User: The target is a PadR family transcriptional regulator from Pseudonocardiaceae.

Target sequence: MEISQLLKGVLDLAVLAVLREQDGYGYDVLRRLRQAGLDEVGDASVYGTLRRLYKAGLLTSYVVPSEEGPHRKYYSMNELGRQRLAEAGRTWHSFAKTMDDLLGEAA

Starting minibinder: SSNLTLREKLSRPIDAPEPFMAPMREILGDYERALARGGNDDPDDPNAFARDLAEGRANMAVLEEVLATLREARARA

Predicted structure:
Amino acid sequence: MEISQLLKGVLDLAVLAVLREQDGYGYDVLRRLRQAGLDEVGDASVYGTLRRLYKAGLLTSYVVPSEEGPHRKYYSMNELGRQRLAEAGRTWHSFAKTMDDLLGEAA
Amino acid sequence: SSNLTLREKLSRPIDAPEPFMAPMREILGDYERALARGGNDDPDDPNAFARDLAEGRANMAVLEEVLATLREARARA
């Protein structure tokens, strides 16, 4: 399995984690994911993830008007989003620990 | 955490990788429940929500494939 495939599996979690730090619009979220080392993430996947999380009721949004450029739609994680992120974060460490132990054992 | 590894091993359900699937599946479930409530049409792109759903399900399938691979490797060890 390729690393880019694995990244798709956790993209919902990654986007929530970025928004936990600060609200963001689509390009801003993509930029922050890439700065965190997720360089292979495609634009369409990030925008699709934002749409899914927003429709799912984990995000709210607001528009920042611009007099000279396009308006930007910012996403903010709401209380349900924070709850989902926390639940996934608590179980993530056990999943990652198990993978790490297995890879060490398999060597 | 320094010595919690031993206690985690004694508490097998906490050490298992399977519990990670539930919260990830719940996020997909939130989306699926929202789609069931309606408002799924985008007049400029009528298949947008169907594509987003398919992508969300594909992403979850990646995690399930990772878990299956882990279980297979454990069975061989």
């Amino acid at each position: 399995m390729e690393i880019s495939q694995l990244l798709k599996g956790v993209l919902d979690l990654a986007v929530l984690a970025v928004l936990r730090e600060q609200d963001g619009y689509g390009y801003d979220v993509l930029r922050r994911l890439r700065q965190a080392g997720l360089d292979e993430v495609g634009d369409a996947s990030v925008y699709g993830t934002l749409r899914r999380l927003y429709k799912a009721g984990l995000l709210t949004s607001y528009v920042v008007p611009s007099e000279e450029g396009p308006h930007r739609k910012y996403y903010s994680m709401n209380e349900l989003g924070r709850q989902r992120l926390a639940e996934a974060g608590r179980t993530w460490h056990s999943f990652a620990k198990t993978m790490d132990d297995l890879l060490g054992e398999a060597a | 955490s320094s010595n919690l590894t031993l206690r985690e091993k004694l508490s097998r359900p906490i050490d298992a990788p399977e519990p990670f699937m539930a919260p990830m599946r719940e996020i997909l479930g939130d989306y699926e429940r929202a789609l069931a409530r309606g408002g799924n049409d985008d007049p400029d792109d009528p298949n947008a929500f169907a594509r987003d759903l398919a992508e969300g399900r594909a992403n979850m399938a990646v995690l399930e494939e990772v878990l299956a691979t882990l279980r297979e490797a454990r069975a061989r060890a």

Advisor: All structures and binding changes discussed here are a model's predictions, not measurements.

User: The first variant is Pro13Ala + Asp52Asn. Binder Pro13 has no steady contact, while Asp52 lies against target Arg51 and Arg52, forming a salt bridge with Arg51. What is the expected effect on binding?

Advisor: Binding is expected to diminish greatly, and the model cannot place the binder reliably. Removing a negative charge beside two arginines is a plausible cause, though the swaps are not separated. The start remains the working design.

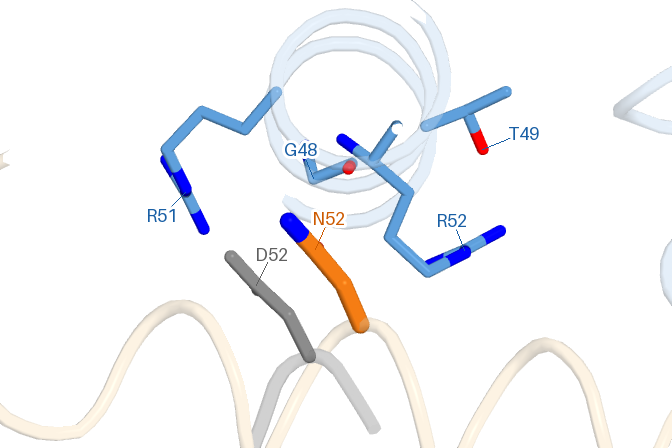
Asp52Asn, overlaid on the earlier pose near target Arg51 and Arg52, with the old side chain gray, the new one orange and target residues blue. Here and below, any dashes link polar atoms that lie close in one sampled model; the text goes by what most predictions agree on, which may be fewer bonds.

User: Binder Thr5 has no steady contact, and Asp30 pairs with target Arg84. Is Thr5Arg + Asp30Tyr predicted to be enhancing, neutral or detrimental?

Advisor: Strongly detrimental, with no dependable pose. A bulky ring may fit poorly beside Arg84, but the new arginine could also contribute.

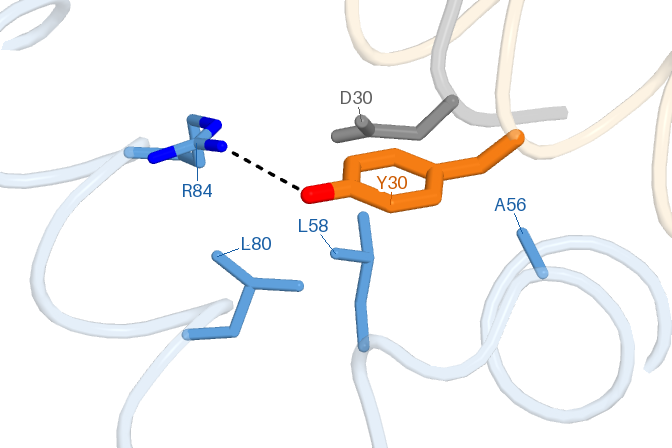
Asp30Tyr near target Ala56, Leu58, Leu80 and Arg84.

User: Next is Phe20Tyr + Tyr31His + Glu55Asp + Val62Ala. Phe20 nestles among target Leu13, Ala88, Thr91, Trp92 and Phe95, and Tyr31 rests on Arg52 and Lys55. Glu55 bonds with Ser45 and Arg52, while Val62 meets Met1, Leu6 and Gly9. Does predicted binding improve?

Advisor: No, it gets far worse, and the binder's placement becomes uncertain. A hydroxyl enters a largely nonpolar pocket while three other contacting side chains shrink, and any of these could hurt.

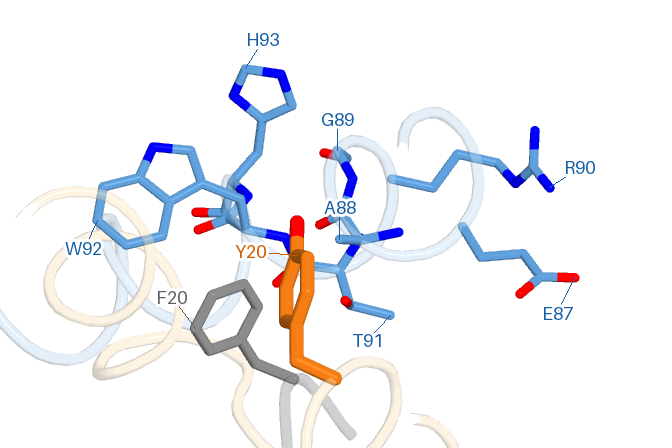
Phe20Tyr, overlaid on the earlier pose near target Ala88, Thr91 and Trp92.

User: Phe20His + Glu65Asp changes that same pocket residue and the glutamate touching target Met1. Does it gain or lose affinity?

Advisor: It loses much of its predicted affinity and yields no credible complex. Histidine is smaller and more polar than phenylalanine, so it probably suits the pocket poorly, although Asp65 may share the blame.

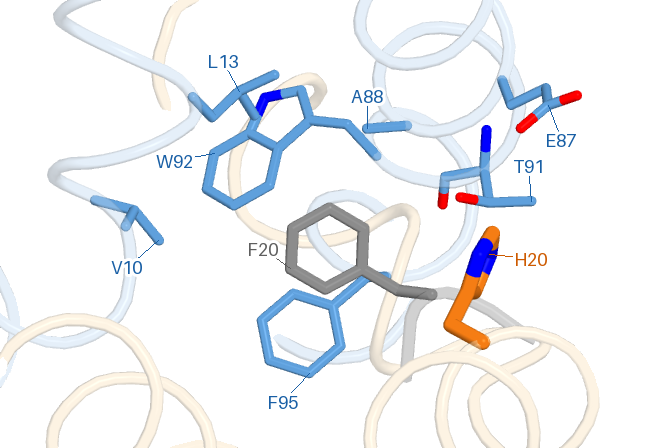
Phe20His, overlaid on the earlier pose near target Leu13, Trp92 and Phe95.

User: Binder Pro17 sits against target Phe95 and Thr98, and loop residue Gly39 has no steady contact. Would Pro17His + Gly39Pro disrupt binding?

Advisor: Yes, severely in the prediction, leaving no trustworthy pose. Histidine may be too large beside Phe95, or proline may restrict a loop that needs glycine's flexibility.

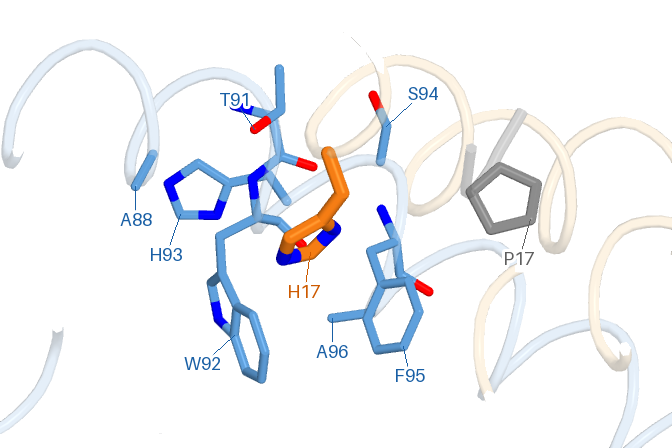
Pro17His, overlaid on the earlier pose near target Thr91, Ser94 and Phe95.

User: Consider Asp30Asn + Tyr31Met + Ala34Glu + Glu65Gln. Asp30 pairs with target Arg84, Tyr31 covers Arg52 and Lys55, Ala34 touches Lys55, and Glu65 touches Met1. What should happen to binding?

Advisor: It is expected to fall sharply, again without a reliable pose. Losing Tyr31's broad ring against those long basic side chains is one possible reason among four swaps.

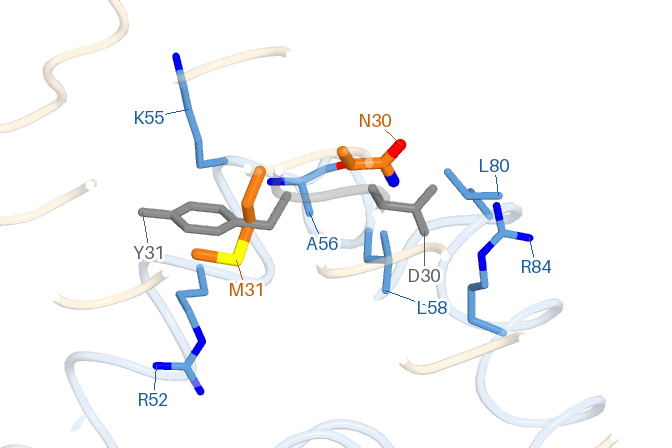
Tyr31Met and Asp30Asn, overlaid on the earlier pose near target Arg52, Lys55 and Arg84.

User: Now Pro17Ala + Leu35Ile + Gly38Ile + Phe49Asp. Pro17 contacts target Phe95 and Thr98, Leu35 leans on Lys55, Gly38 grazes it, and Phe49 has no steady partner. How would you classify the predicted effect?

Advisor: Enhancing, and this becomes the working design. Ile35 and Ile38 both pack against target Lys55, Asp49 forms a salt bridge with it, and Ala17 keeps the Phe95 contact. Lysine offers a greasy stem and a charged tip, so matching both may explain the gain, though no swap is isolated.

Elsewhere, binder Leu10 reaches target Leu102, and Arg12 and Pro13 reach Thr98. Ile14's backbone hydrogen bond to Ser94 disappears, and Pro19 loosens from Thr91.

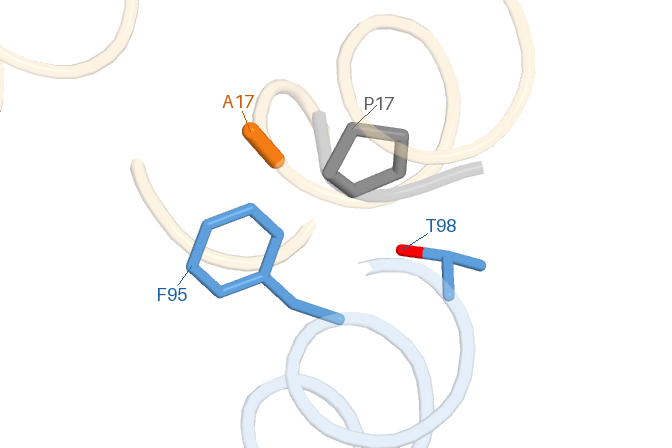
Pro17Ala beside target Phe95 and Thr98.

User: In this working design, Leu6 and Lys9 skim target Leu102, Ala16 touches Phe95, and Glu55 pairs with Arg52. Does Leu6Phe + Lys9Ile + Ala16Arg + Glu55Ile improve predicted binding?

Advisor: No, it makes it worse. Ile9 settles on Leu102, and Arg16 lies along Phe95 and Thr98 with a hydrogen bond to Ser94. However, Phe6 finds no steady partner and Ile55 only brushes Arg52. The lost salt bridge, with lost packing by binder Leu10 and Leu70, may outweigh the additions.

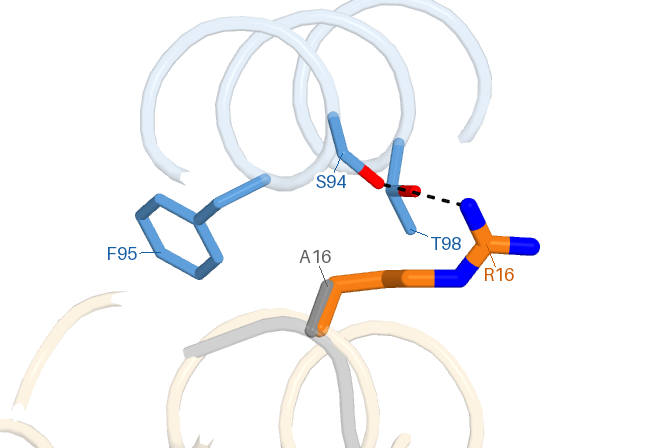
Ala16Arg beside target Ser94, Phe95 and Thr98.

User: Take Leu10Ala + Phe20Glu + Gly56Ala + Leu70Phe. Leu10 contacts target Leu102, Phe20 contacts Leu13, Thr91 and Trp92, Gly56 grazes Arg52, and Leu70 meets Phe95 and Met99. Is affinity gained or lost?

Advisor: The predicted loss is large, with no convincing placement. Burying a charge in Phe20's pocket is the likeliest problem, consistent with the other polar replacements there, but both leucine swaps also alter nonpolar contacts.

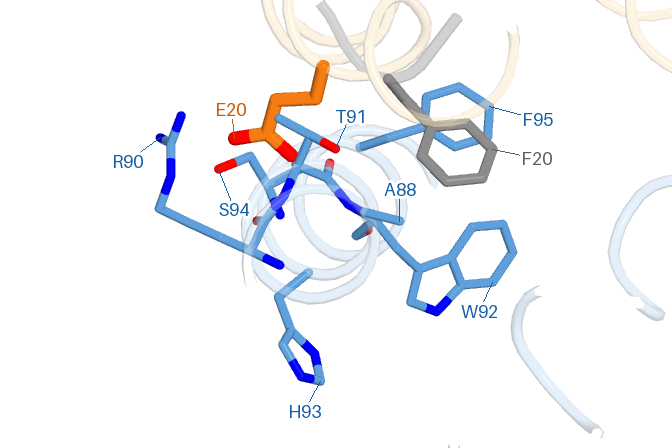
Phe20Glu, overlaid on the earlier pose near target Thr91, Trp92 and Phe95.

User: Arg12 rests on target Thr98, and Pro19 just brushes Thr91. Would Arg12His + Pro19Tyr disrupt binding?

Advisor: No, predicted binding looks undisturbed, and the working design stays. His12 and Tyr19 only graze those threonines, while binder Phe20 adds a contact with target Val10. Both swapped positions seem peripheral.

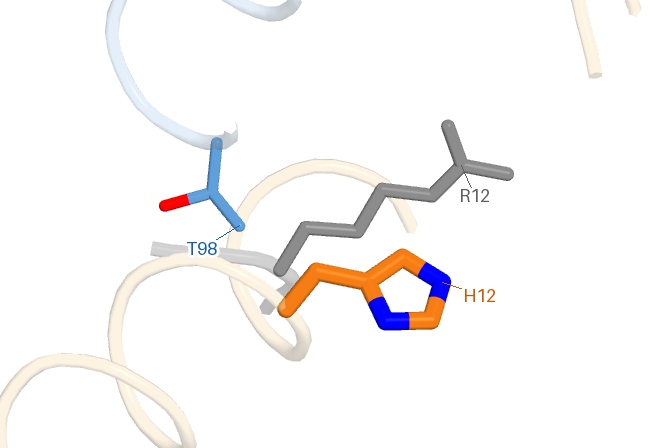
Arg12His beside target Thr98.

User: Pro13 lies on target Thr98 and Met99, while Asp30 touches Leu58 and pairs with Arg84. What is expected from Pro13Ala + Asp30Glu?

Advisor: Essentially no change in predicted binding, so neither is kept. Glu30 preserves the salt bridge, and Ala13 lightly touches Phe95, Thr98 and Met99. Tolerance of alanine here points toward Asp52Asn as the first variant's problem, although the background differs.

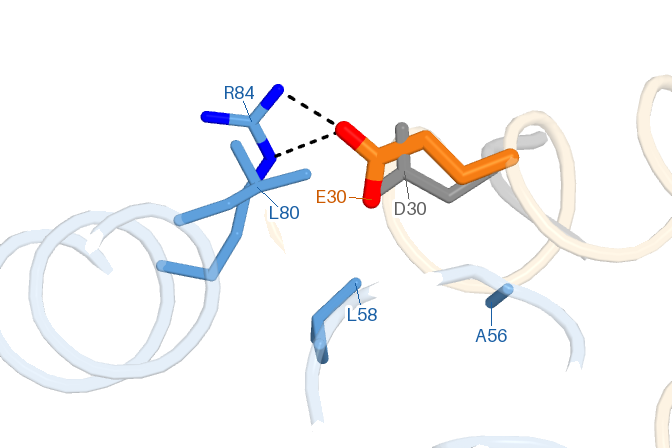
Asp30Glu near target Leu58 and Arg84.

User: Next is Pro13Phe + Ala34Ile + Asp49Gln + Val62Tyr. Pro13 touches target Thr98 and Met99, Ala34 and Asp49 engage Lys55, and Val62 fits against Met1, Gln5, Leu6 and Gly9. Is the prediction enhancing, neutral or detrimental?

Advisor: Heavily detrimental. Phe13 contacts Phe95 and Met99, but Ile34 shifts to Ala56, Gln49 loses the salt bridge, and Tyr62 no longer sits on Gly9. A weaker hold on Lys55 and a poorer fit at Gly9 could both matter.

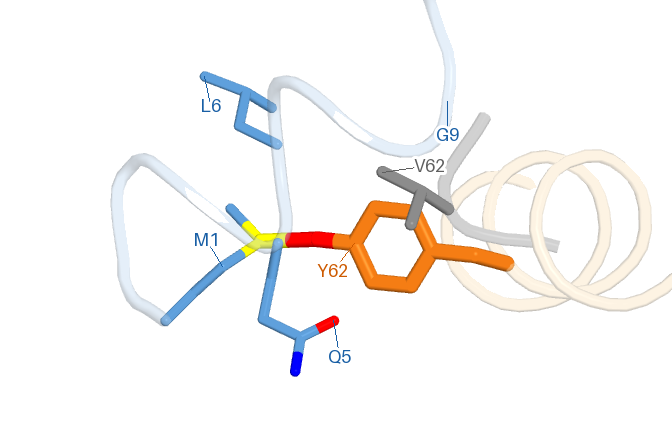
Val62Tyr beside target Met1, Gln5, Leu6 and Gly9.

User: Pro19Arg + Asp30Gly replaces the proline skimming target Thr91 and the aspartate contacting Leu58 and Arg84. Does predicted binding improve?

Advisor: No, it's roughly neutral, so the working design stands. Arg19 brushes Thr91 and Ser94, and Gly30 brushes Ala56. Asp30's salt bridge therefore seems dispensable here, perhaps because binder Arg33 also stops sitting near the like-charged Arg84. Losing that bridge may not explain the earlier setbacks involving position 30.

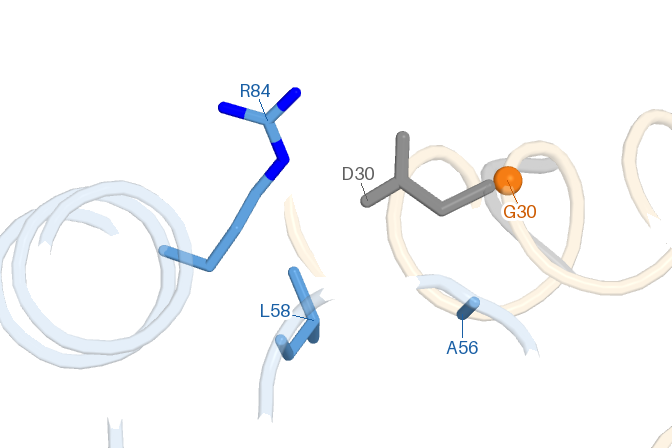
Asp30Gly near target Ala56, Leu58 and Arg84.

User: With Pro13 against target Thr98 and Met99, and Gly56 grazing Arg52, does Pro13Ala + Gly56Ala gain or lose affinity?

Advisor: Neither; predicted affinity is about unchanged, and the pair is not adopted. Ala56 packs against Arg52, while Ala13 makes only light contacts. Binder Lys9 and Tyr31 gain contacts as Arg12 and Met24 lose them, which may even out.

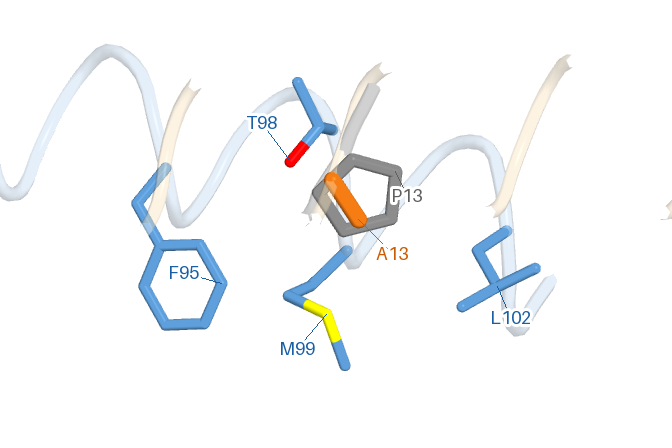
Pro13Ala near target Phe95, Thr98, Met99 and Leu102.

User: Ala17 sits on target Phe95, and Gly56 is just within reach of Arg52. Would Ala17Glu + Gly56Ala disrupt binding?

Advisor: Yes, predicted binding weakens. Glu17 still touches Phe95 and Ala56 meets Arg52, but binder Met24, Ile35 and Leu70 lose contacts. Since Ala56 is tolerated in the previous variant, the likelier cause is a longer, charged side chain against Phe95's nonpolar ring.

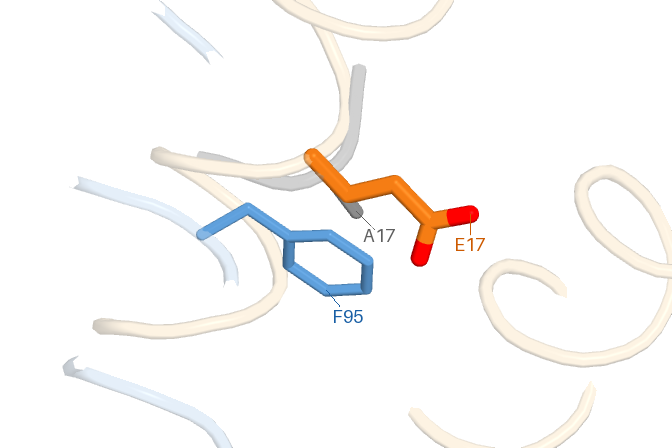
Ala17Glu beside target Phe95.

User: Consider Lys9Arg + Ile27Val + Asp30Asn + Asp52Ala. Lys9 skims target Leu102, Ile27 spans Asp12, Leu58 and Arg84, Asp30 contacts Leu58 and Arg84, and Asp52 engages Arg51 and Arg52. What is the expected effect?

Advisor: Binding is expected to diminish greatly. Arg9 hydrogen-bonds to Leu102's backbone, but Val27 retains only Leu58 and Asn30 moves to Ala56. Ala52 touches Gly48 and makes a backbone hydrogen bond with Arg52, while binder Asn40 and Asp41 take up Arg51. Those new bonds apparently cannot offset reduced packing at 27 and the missing charge at 52, though Asn30 may also contribute.

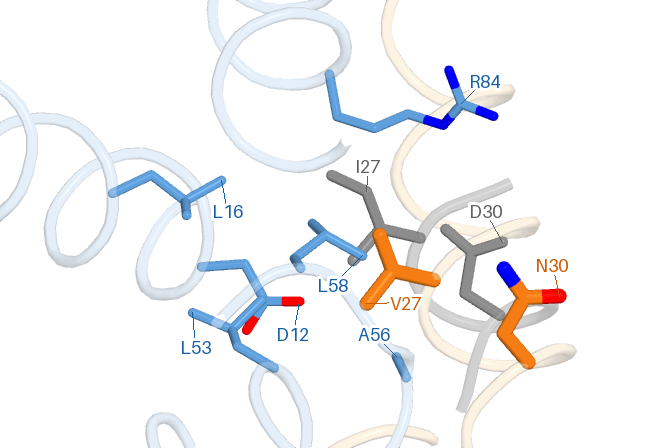
Ile27Val and Asp30Asn near target Asp12, Ala56, Leu58 and Arg84.

User: Pro13 contacts target Thr98 and Met99, and Pro23 contacts Glu87 and Ala88. How would you classify the predicted effect of Pro13Ala + Pro23Ala?

Advisor: Enhancing, so both swaps join the working design. Ala23 keeps the same partners, and Ala13 touches lightly as before. Binder Lys9 and Pro19 now pack against Leu102 and Thr91, while Arg12 leaves Thr98.

Those shifts also occur in a neutral variant, so contacts don't explain the gain. Ala13's neutral showings point toward Ala23, which may steady the helix by restoring a backbone hydrogen bond that proline cannot donate, but it is never tested alone.

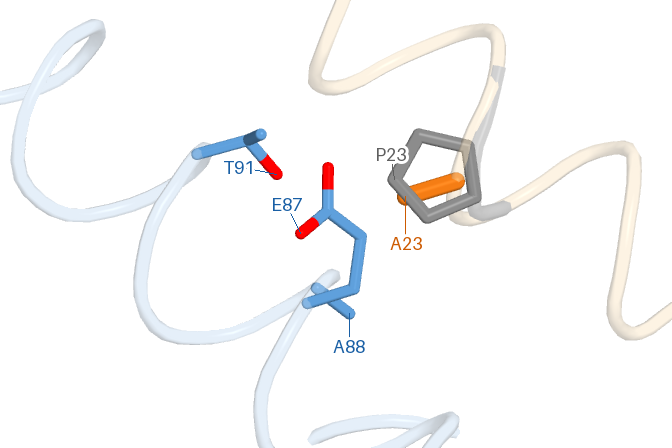
Pro23Ala near target Glu87, Ala88 and Thr91.

User: Which design is best overall?

Advisor: That last variant, which carries Pro13Ala + Pro17Ala + Pro23Ala + Leu35Ile + Gly38Ile + Phe49Asp. It is predicted to bind far better than the start, with a confidently modelled interface.

Final sequence: SSNLTLREKLSRAIDAAEPFMAAMREILGDYERAIARIGNDDPDDPNADARDLAEGRANMAVLEEVLATLREARARA

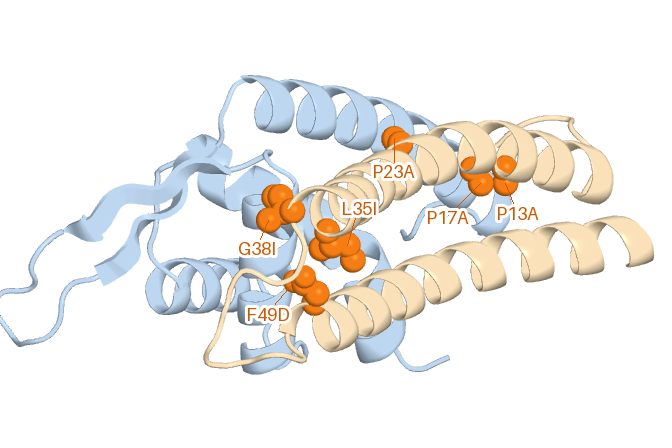
The final complex, with the target pale blue, the binder pale orange and side chains that differ from the start as orange spheres.

User: What does this target want from a binder?

Advisor: Every variant combines swaps, so preferences at single positions are inferences. The predictions favor a nonpolar core, with binder Phe20 against target Val10, Leu13, Thr91 and Trp92, Ile27 against Leu58, and a mid-sized Val62 over Gly9. Around target Phe95, Met99 and Leu102, they favor a small Ala17 alongside Leu10 and Leu70. Alanine also suits binder positions 13 and 23.

The target's basic patch appears to want both packing and negative charge. Binder Tyr31, Ala34, Ile35 and Ile38 surround Lys55, with Asp41 and Asp49 pairing with its tip. Asp52 pairs with Arg51, and Glu55 with Arg52. Glu26 pairs with Arg84, while position 30 also accepts glutamate or glycine, and positions 12 and 19 look permissive.

The predictions disfavor more polar residues at 20, large or charged ones at 17, shrinking Ile27, replacing Tyr31, resizing Val62, and removing the acids at 49, 52 and 55.